The starting design is an 85-residue helical minibinder that sits across the strands and neighboring loops of an MmcQ/YjbR family DNA-binding protein from Actinomycetota. All structures and outcomes here are computed predictions, not measurements, and real binding may differ.

Target sequence: MLGLDDLRAYANALPEVEEKTHFRLPSFAVRGEPFAGLERGETTAIVAVDRETAGAAVAEDPATYEEVWRNAGRPIWVGVRVRLASVPAERLRELVEAAWRNKAPNRVVAAYDAER

Starting design: SEEFEKMTAKELKAKIFEFVRELVKEYDKVPADSELGKRIRRSIQNILWYLVPPEEPTEDLFEDKKEIAEKAKRLLELFRFLVSQ

Backbone model:
Amino acid sequence: MLGLDDLRAYANALPEVEEKTHFRLPSFAVRGEPFAGLERGETTAIVAVDRETAGAAVAEDPATYEEVWRNAGRPIWVGVRVRLASVPAERLRELVEAAWRNKAPNRVVAAYDAER
Amino acid sequence: SEEFEKMTAKELKAKIFEFVRELVKEYDKVPADSELGKRIRRSIQNILWYLVPPEEPTEDLFEDKKEIAEKAKRLLELFRFLVSQ
């Protein structure tokens, strides 16, 4: 079963990442933008991927992944919820990177890609 | 502020959510690709990241009324800025 240490390792492998506390829960931000974090109970994580990436994940395994919307007069997109007990490690790593790409400044992503 | 410190945690969450709903309305009035539009969108998403709206289930992520009041103050400041444009 994956947990905070795994999420931390995947997030910290990416540039410009800082671990923060967000409403008293562990979260990770790139240049101040949160992109991954644990939910209360630490059995799920939310990763701030776009709708297409989240939809593909849900289609792969709807028992592991769930779309996250918050109602603020109308539904506002947030990301995908991931059950840590059932998510494959490589898939969590891929989703964390996708969330980072979605939230990071374009220049940070470009520098990362140029180095690889 | 002094007003927010007199409210219960539930009342403060409702007030924060009210401000978020007002921010969504202001966001709809501004070009999405503008710097102001991007700033509003970021603020909405960051607050909604872990905030459970009053009408949704279950557990309250806030354990500290002071933290809730600080979030409400920041939202009110952003809202006042937007309506003054």

The binder's helix 3 runs through the middle of the interface, with L48 against target R70, A72 and I76, W49 on a nonpolar patch of strand, and Y50 beside target H22, F23 and S27. On one side, helix 2 meets the target loop from A72 to R74. On the other, helix 4 lies against target F23 and R40. This design serves as the current lead until a mutant improves on it.

The first mutant carries I68L, in helix 4, where the isoleucine makes no consistent contact with the target. Taken on its own, the mutation is predicted to favor binding, and this mutant becomes the current lead. L68 rests against target F23, and binder Q45 gains a hydrogen bond to target K103. Leucine branches farther from the backbone, which probably helps it reach the ring.

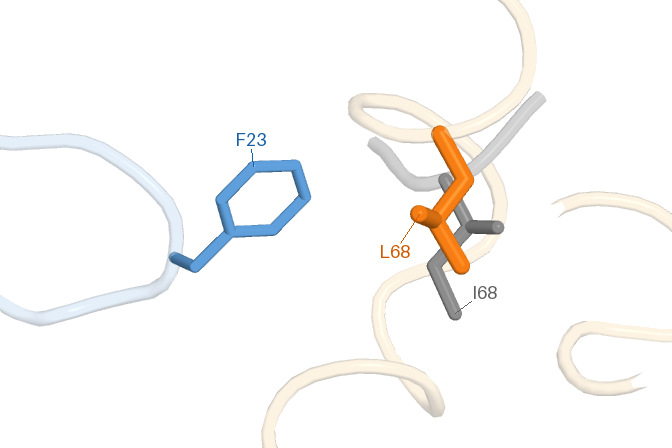
I68L beside target F23, with the old side chain in gray, the new one in orange and target residues in blue. Dashes in these pictures mark polar contacts in a single prediction; the discussion ignores those that don't recur across predictions.

K71Y replaces a helix 4 lysine that also lies against target F23. Applied to this binder, it is predicted to be neutral for binding and is not kept. The tyrosine meets the same residue, suggesting that its ring offers little beyond what the lysine's hydrocarbon chain supplies.

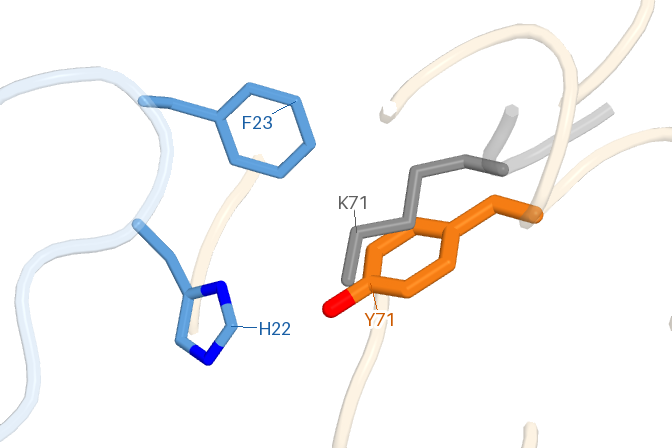
K71Y with target H22 and F23.

The next mutant combines L48E and P53H. Binder L48 contacts target R70, A72 and I76 and hydrogen-bonds to R70 through its backbone, while P53, in the loop after helix 3, touches target R70 and N71. With both in place, the target is expected to be engaged far worse than by the current lead, and the pair is dropped. No reliable bound arrangement emerges. A charge beside nonpolar target I76 or the loss of proline's rigidity could be responsible, but the effects cannot be separated.

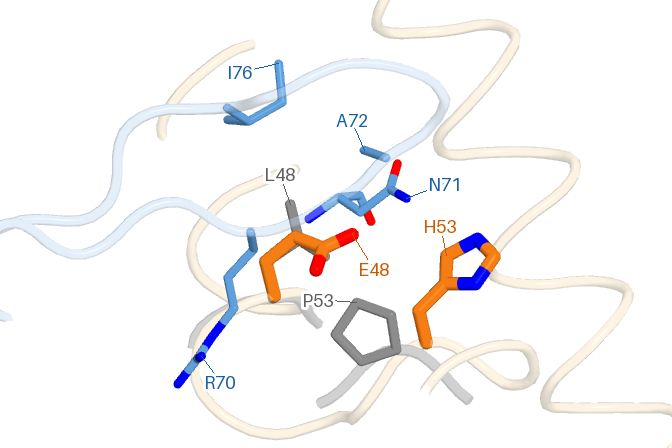
L48E and P53H with target R70, N71, A72 and I76.

V24Y enlarges a helix 2 valine that touches target R74. Predicted binding falls far below that of the current lead, so valine stays. The tyrosine contacts target R74 and I76, and binder F17 and V20 reach target A72, but the hydrogen bonds from binder Q45 to target K103 and from the binder's L48 backbone to target R70 disappear. The bulky ring may shift how helix 3 sits.

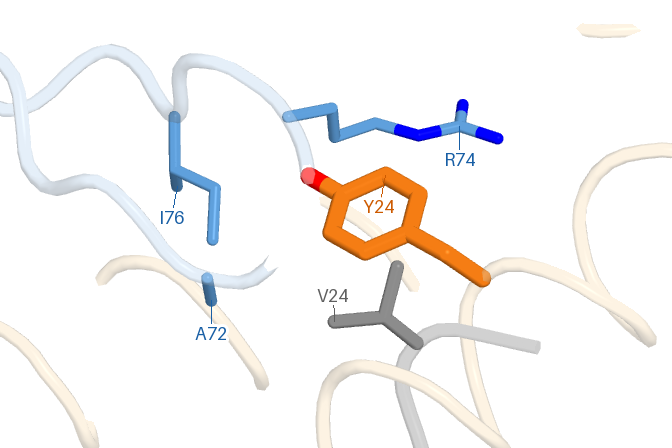
V24Y with target A72, R74 and I76.

W49V changes the helix 3 tryptophan that covers target P34, F35, A36, I46, A48 and V78. The binder bearing it is predicted to underperform the current lead and is set aside. Valine reaches only target V78, and neighboring binder Y50 loses its contact with target F23 and its hydrogen bond to S27. Valine is probably too small for this broad hydrophobic surface.

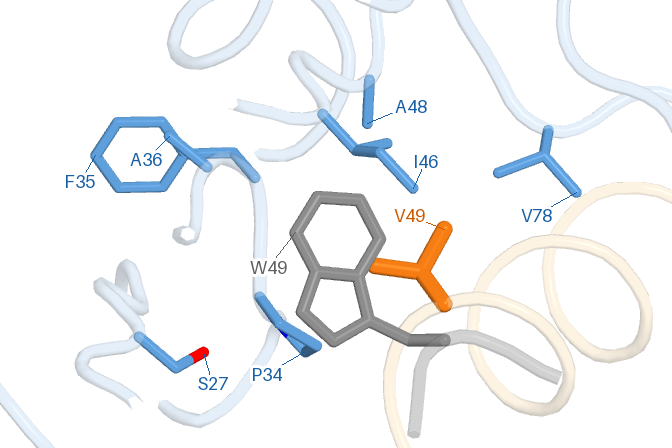
W49V with target S27, P34, F35, A36, I46, A48 and V78.

L48A and Y50I come together in helix 3. The leucine lies against target R70, A72 and I76, while the tyrosine touches target H22, F23 and P34 and hydrogen-bonds to S27. Taken as a pair, the mutations are predicted to disfavor binding strongly, and neither is kept. The binder cannot be placed on the target with confidence. Shrinking both side chains may remove too much contact surface, though the share due to each is unknown.

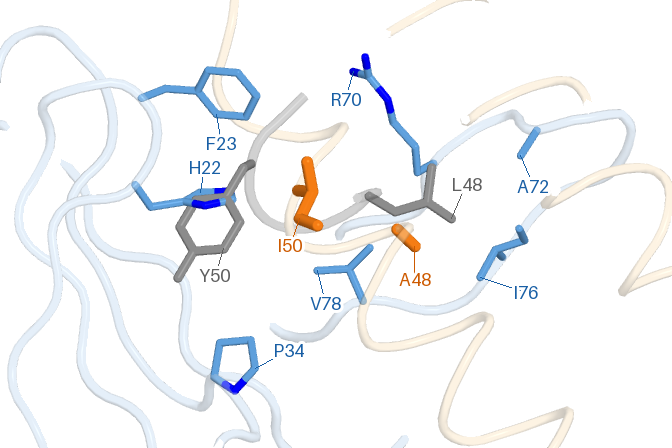
L48A and Y50I with target H22, F23, P34, R70, A72, I76 and V78.

L48V alters only the leucine that meets target R70, A72 and I76. In this binder it is predicted to be detrimental to binding, so leucine remains. Valine preserves the backbone hydrogen bond and the contacts with target R70 and I76 but misses A72, and binder P53 loses touch with target R70. Leucine's longer reach seems to fit this site better.

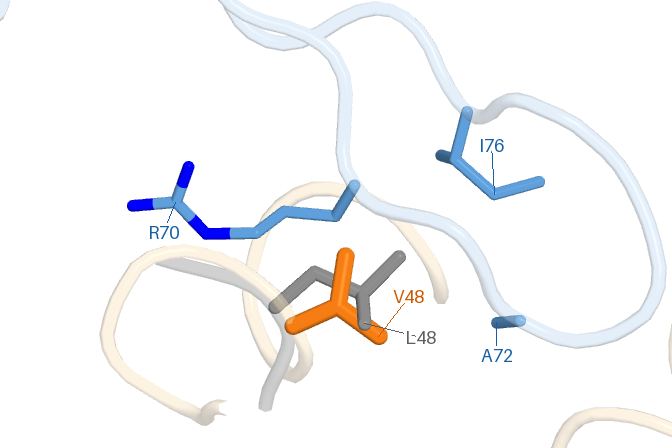
L48V with target R70, A72 and I76.

V52D puts an acid at the end of helix 3, where the valine only grazes target R70. With it in place, the target is expected to be engaged about as well as by the current lead, which stands. The aspartate forms a salt bridge with target R70, and binder D64 forms another with target R24. The cost of pulling charges out of water, along with hydrogen bonds lost elsewhere, may cancel these gains.

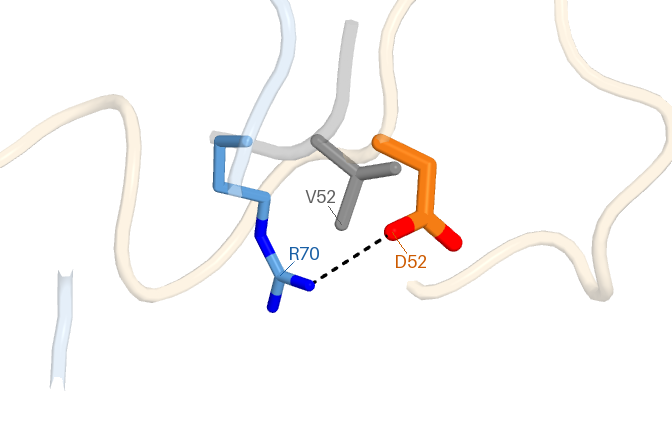
V52D with target R70.

L51F swaps a helix 3 leucine that touches target F23 for an aromatic residue. Computed binding is down against the current lead, and the mutation is dropped. The phenylalanine still meets target F23 and adds a backbone hydrogen bond to target R70, so the contacts do not explain the decline.

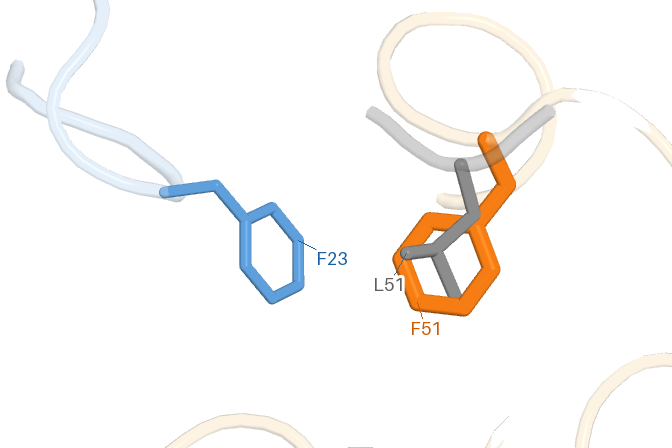
L51F with target F23.

W49F is paired with P54V. The tryptophan spans target P34, F35, A36, I46, A48 and V78, whereas the loop proline has no lasting contact with the target. The binder bearing both is predicted to outperform the current lead by a wide margin and takes its place. F49 covers the same patch except for target V78, V54 reaches target F23, and binder V52 now settles against target I46 and V68. Binder L48 and Y50 lose their hydrogen bonds to target R70 and S27. A smaller ring and a freer loop may allow closer nonpolar packing, but neither mutation can be credited alone.

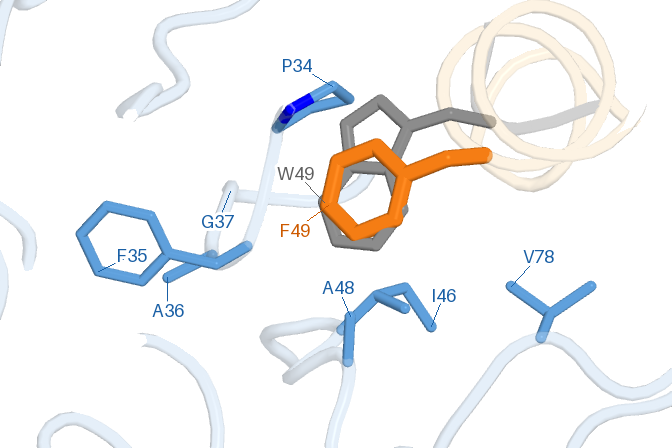
W49F with target P34, F35, A36, G37, I46, A48 and V78.

Another mutant carries F17Y and Y50V. In the current lead, F17 in helix 2 just brushes target N71 and A72, and Y50 rests on target H22 and P34. Taken together, the mutations appear binding-neutral in the prediction and are not carried forward. Y17 stays at the fringe, and V50 keeps both of the tyrosine's partners. This suggests that position 50 can do without a ring in this setting, although the mutations could offset each other.

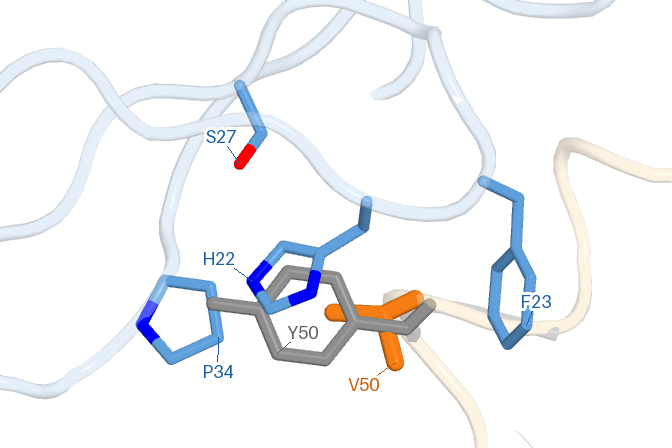
Y50V with target H22, F23, S27 and P34.

E63D shortens a helix 4 glutamate that makes only glancing contact with target R24. Applied to the current lead, it is predicted to be detrimental to binding and is not kept. The aspartate has no consistent target contact, and binder L61 comes away from target R24. A looser hold on that arginine may contribute, but the contacts offer only a weak explanation.

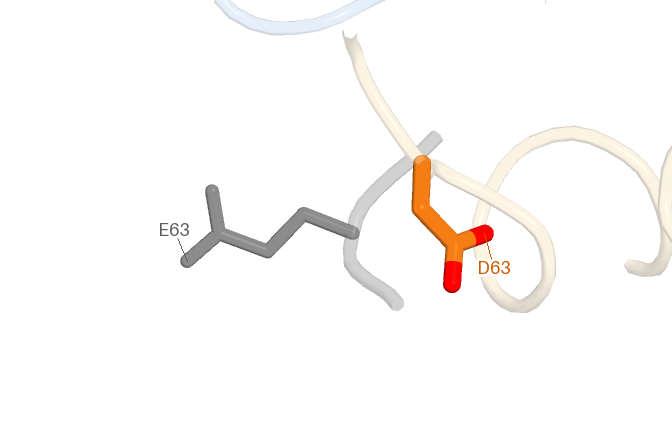
E63D, with the previous binder overlaid on the new pose and no target residue near enough to draw.

V52Y replaces a valine now nestled among target I46, V68, R70 and V78. With tyrosine in place, modelled engagement is far worse than for the current lead, so valine stays. The ring reaches target E39 and hydrogen-bonds to target R81 but gives up V78, while binder P53 and L61 lose contact with target E39 and R24, respectively. Tyrosine is probably too bulky to fit without disturbing its neighbors.

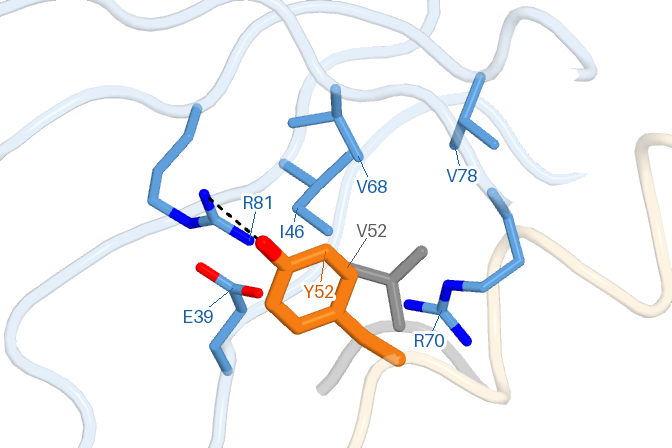
V52Y with target E39, I46, V68, R70, V78 and R81.

E55Y is combined with L68I. The binder's loop glutamate forms a salt bridge with target R70, and L68 lies against target F23. Predicted binding is sharply down from the current lead, and both mutations are discarded. Y55 still touches target R70 but cannot pair with its charge, and I68 still touches target F23. The lost salt bridge is a plausible cause, though the return to isoleucine, which fared worse earlier, may add to it.

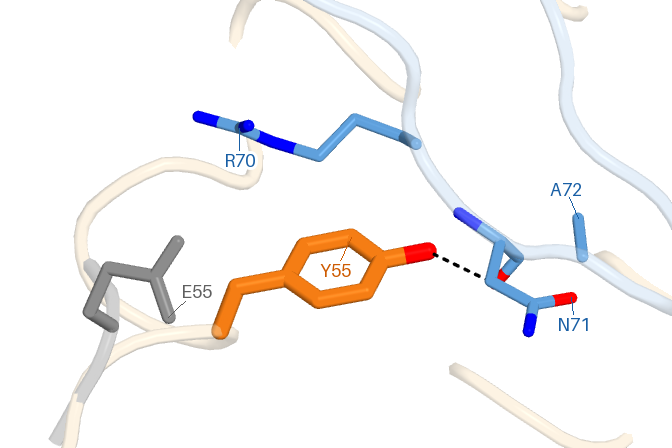
E55Y with target R70, N71 and A72.

K65L changes a helix 4 lysine that has no stable contact with the target. The binder bearing it is predicted to outperform the current lead and replaces it. L65 joins the nonpolar side chains around target F23, probably shielding the ring more fully from water. Polar contacts also shift: binder R42 gains hydrogen bonds to the backbone of target N102 and K103, while binder D64 loses its salt bridge with target R24.

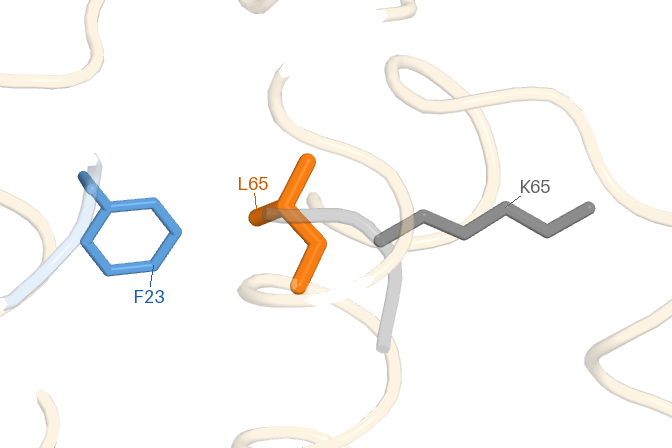
K65L with target F23, the previous binder overlaid on the new pose.

L48Q makes a polar residue of the helix 3 leucine, which now rests on target R70 and I76. On its own, the mutation is predicted to disfavor binding, and the current lead stands. Glutamine keeps both contacts and adds hydrogen bonds to target R70, but binder Q45 and V52 lose theirs to target W77 and R70. An amide probably suits the surface of target I76 less well than leucine does.

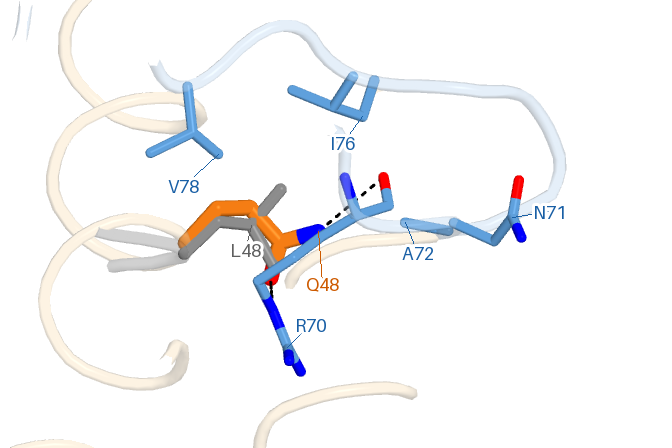
L48Q with target R70, N71, A72, I76 and V78.

The best design overall carries I68L, W49F, P54V and K65L. It is predicted to bind far better than the starting design, and its interface is modelled with confidence.

Final design: SEEFEKMTAKELKAKIFEFVRELVKEYDKVPADSELGKRIRRSIQNILFYLVPVEEPTEDLFEDLKELAEKAKRLLELFRFLVSQ

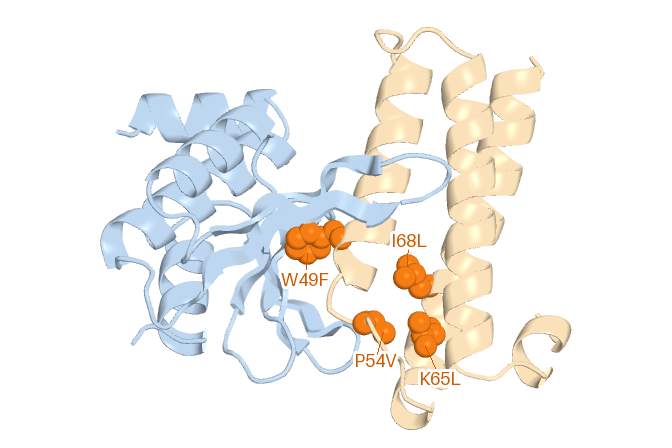
The whole final complex, with the target in pale blue, the binder in pale orange and side chains that differ from the start as orange spheres.

For this target, the predictions favor well-fitted nonpolar side chains in two places. On the target's strands, they favor an aromatic residue at binder position 49 over target P34, F35, A36, I46 and A48, with phenylalanine doing best in the company of V54. Beside it, they favor leucine at 48 against target R70 and I76, and a compact residue such as valine at 52. Around target F23, they favor an aliphatic cluster of binder L51, V54, L61, L65 and L68, with single mutations supporting leucine at 51, 65 and 68.

Salt bridges flank these patches, from binder D28, R42, E55 and D60 to target R74, E33, R70 and R24, respectively. Binder E55 looks worth keeping, although its effect is not isolated, and glutamate is favored over aspartate at 63. Binder positions 17, 50 and 71 appear to allow some variation.

The predictions argue against shrinking binder position 49 to valine, shortening 48 or making it polar, and placing large rings at 24, 51 or 52. They also give little reason to trade a good nonpolar fit for an extra hydrogen bond or salt bridge.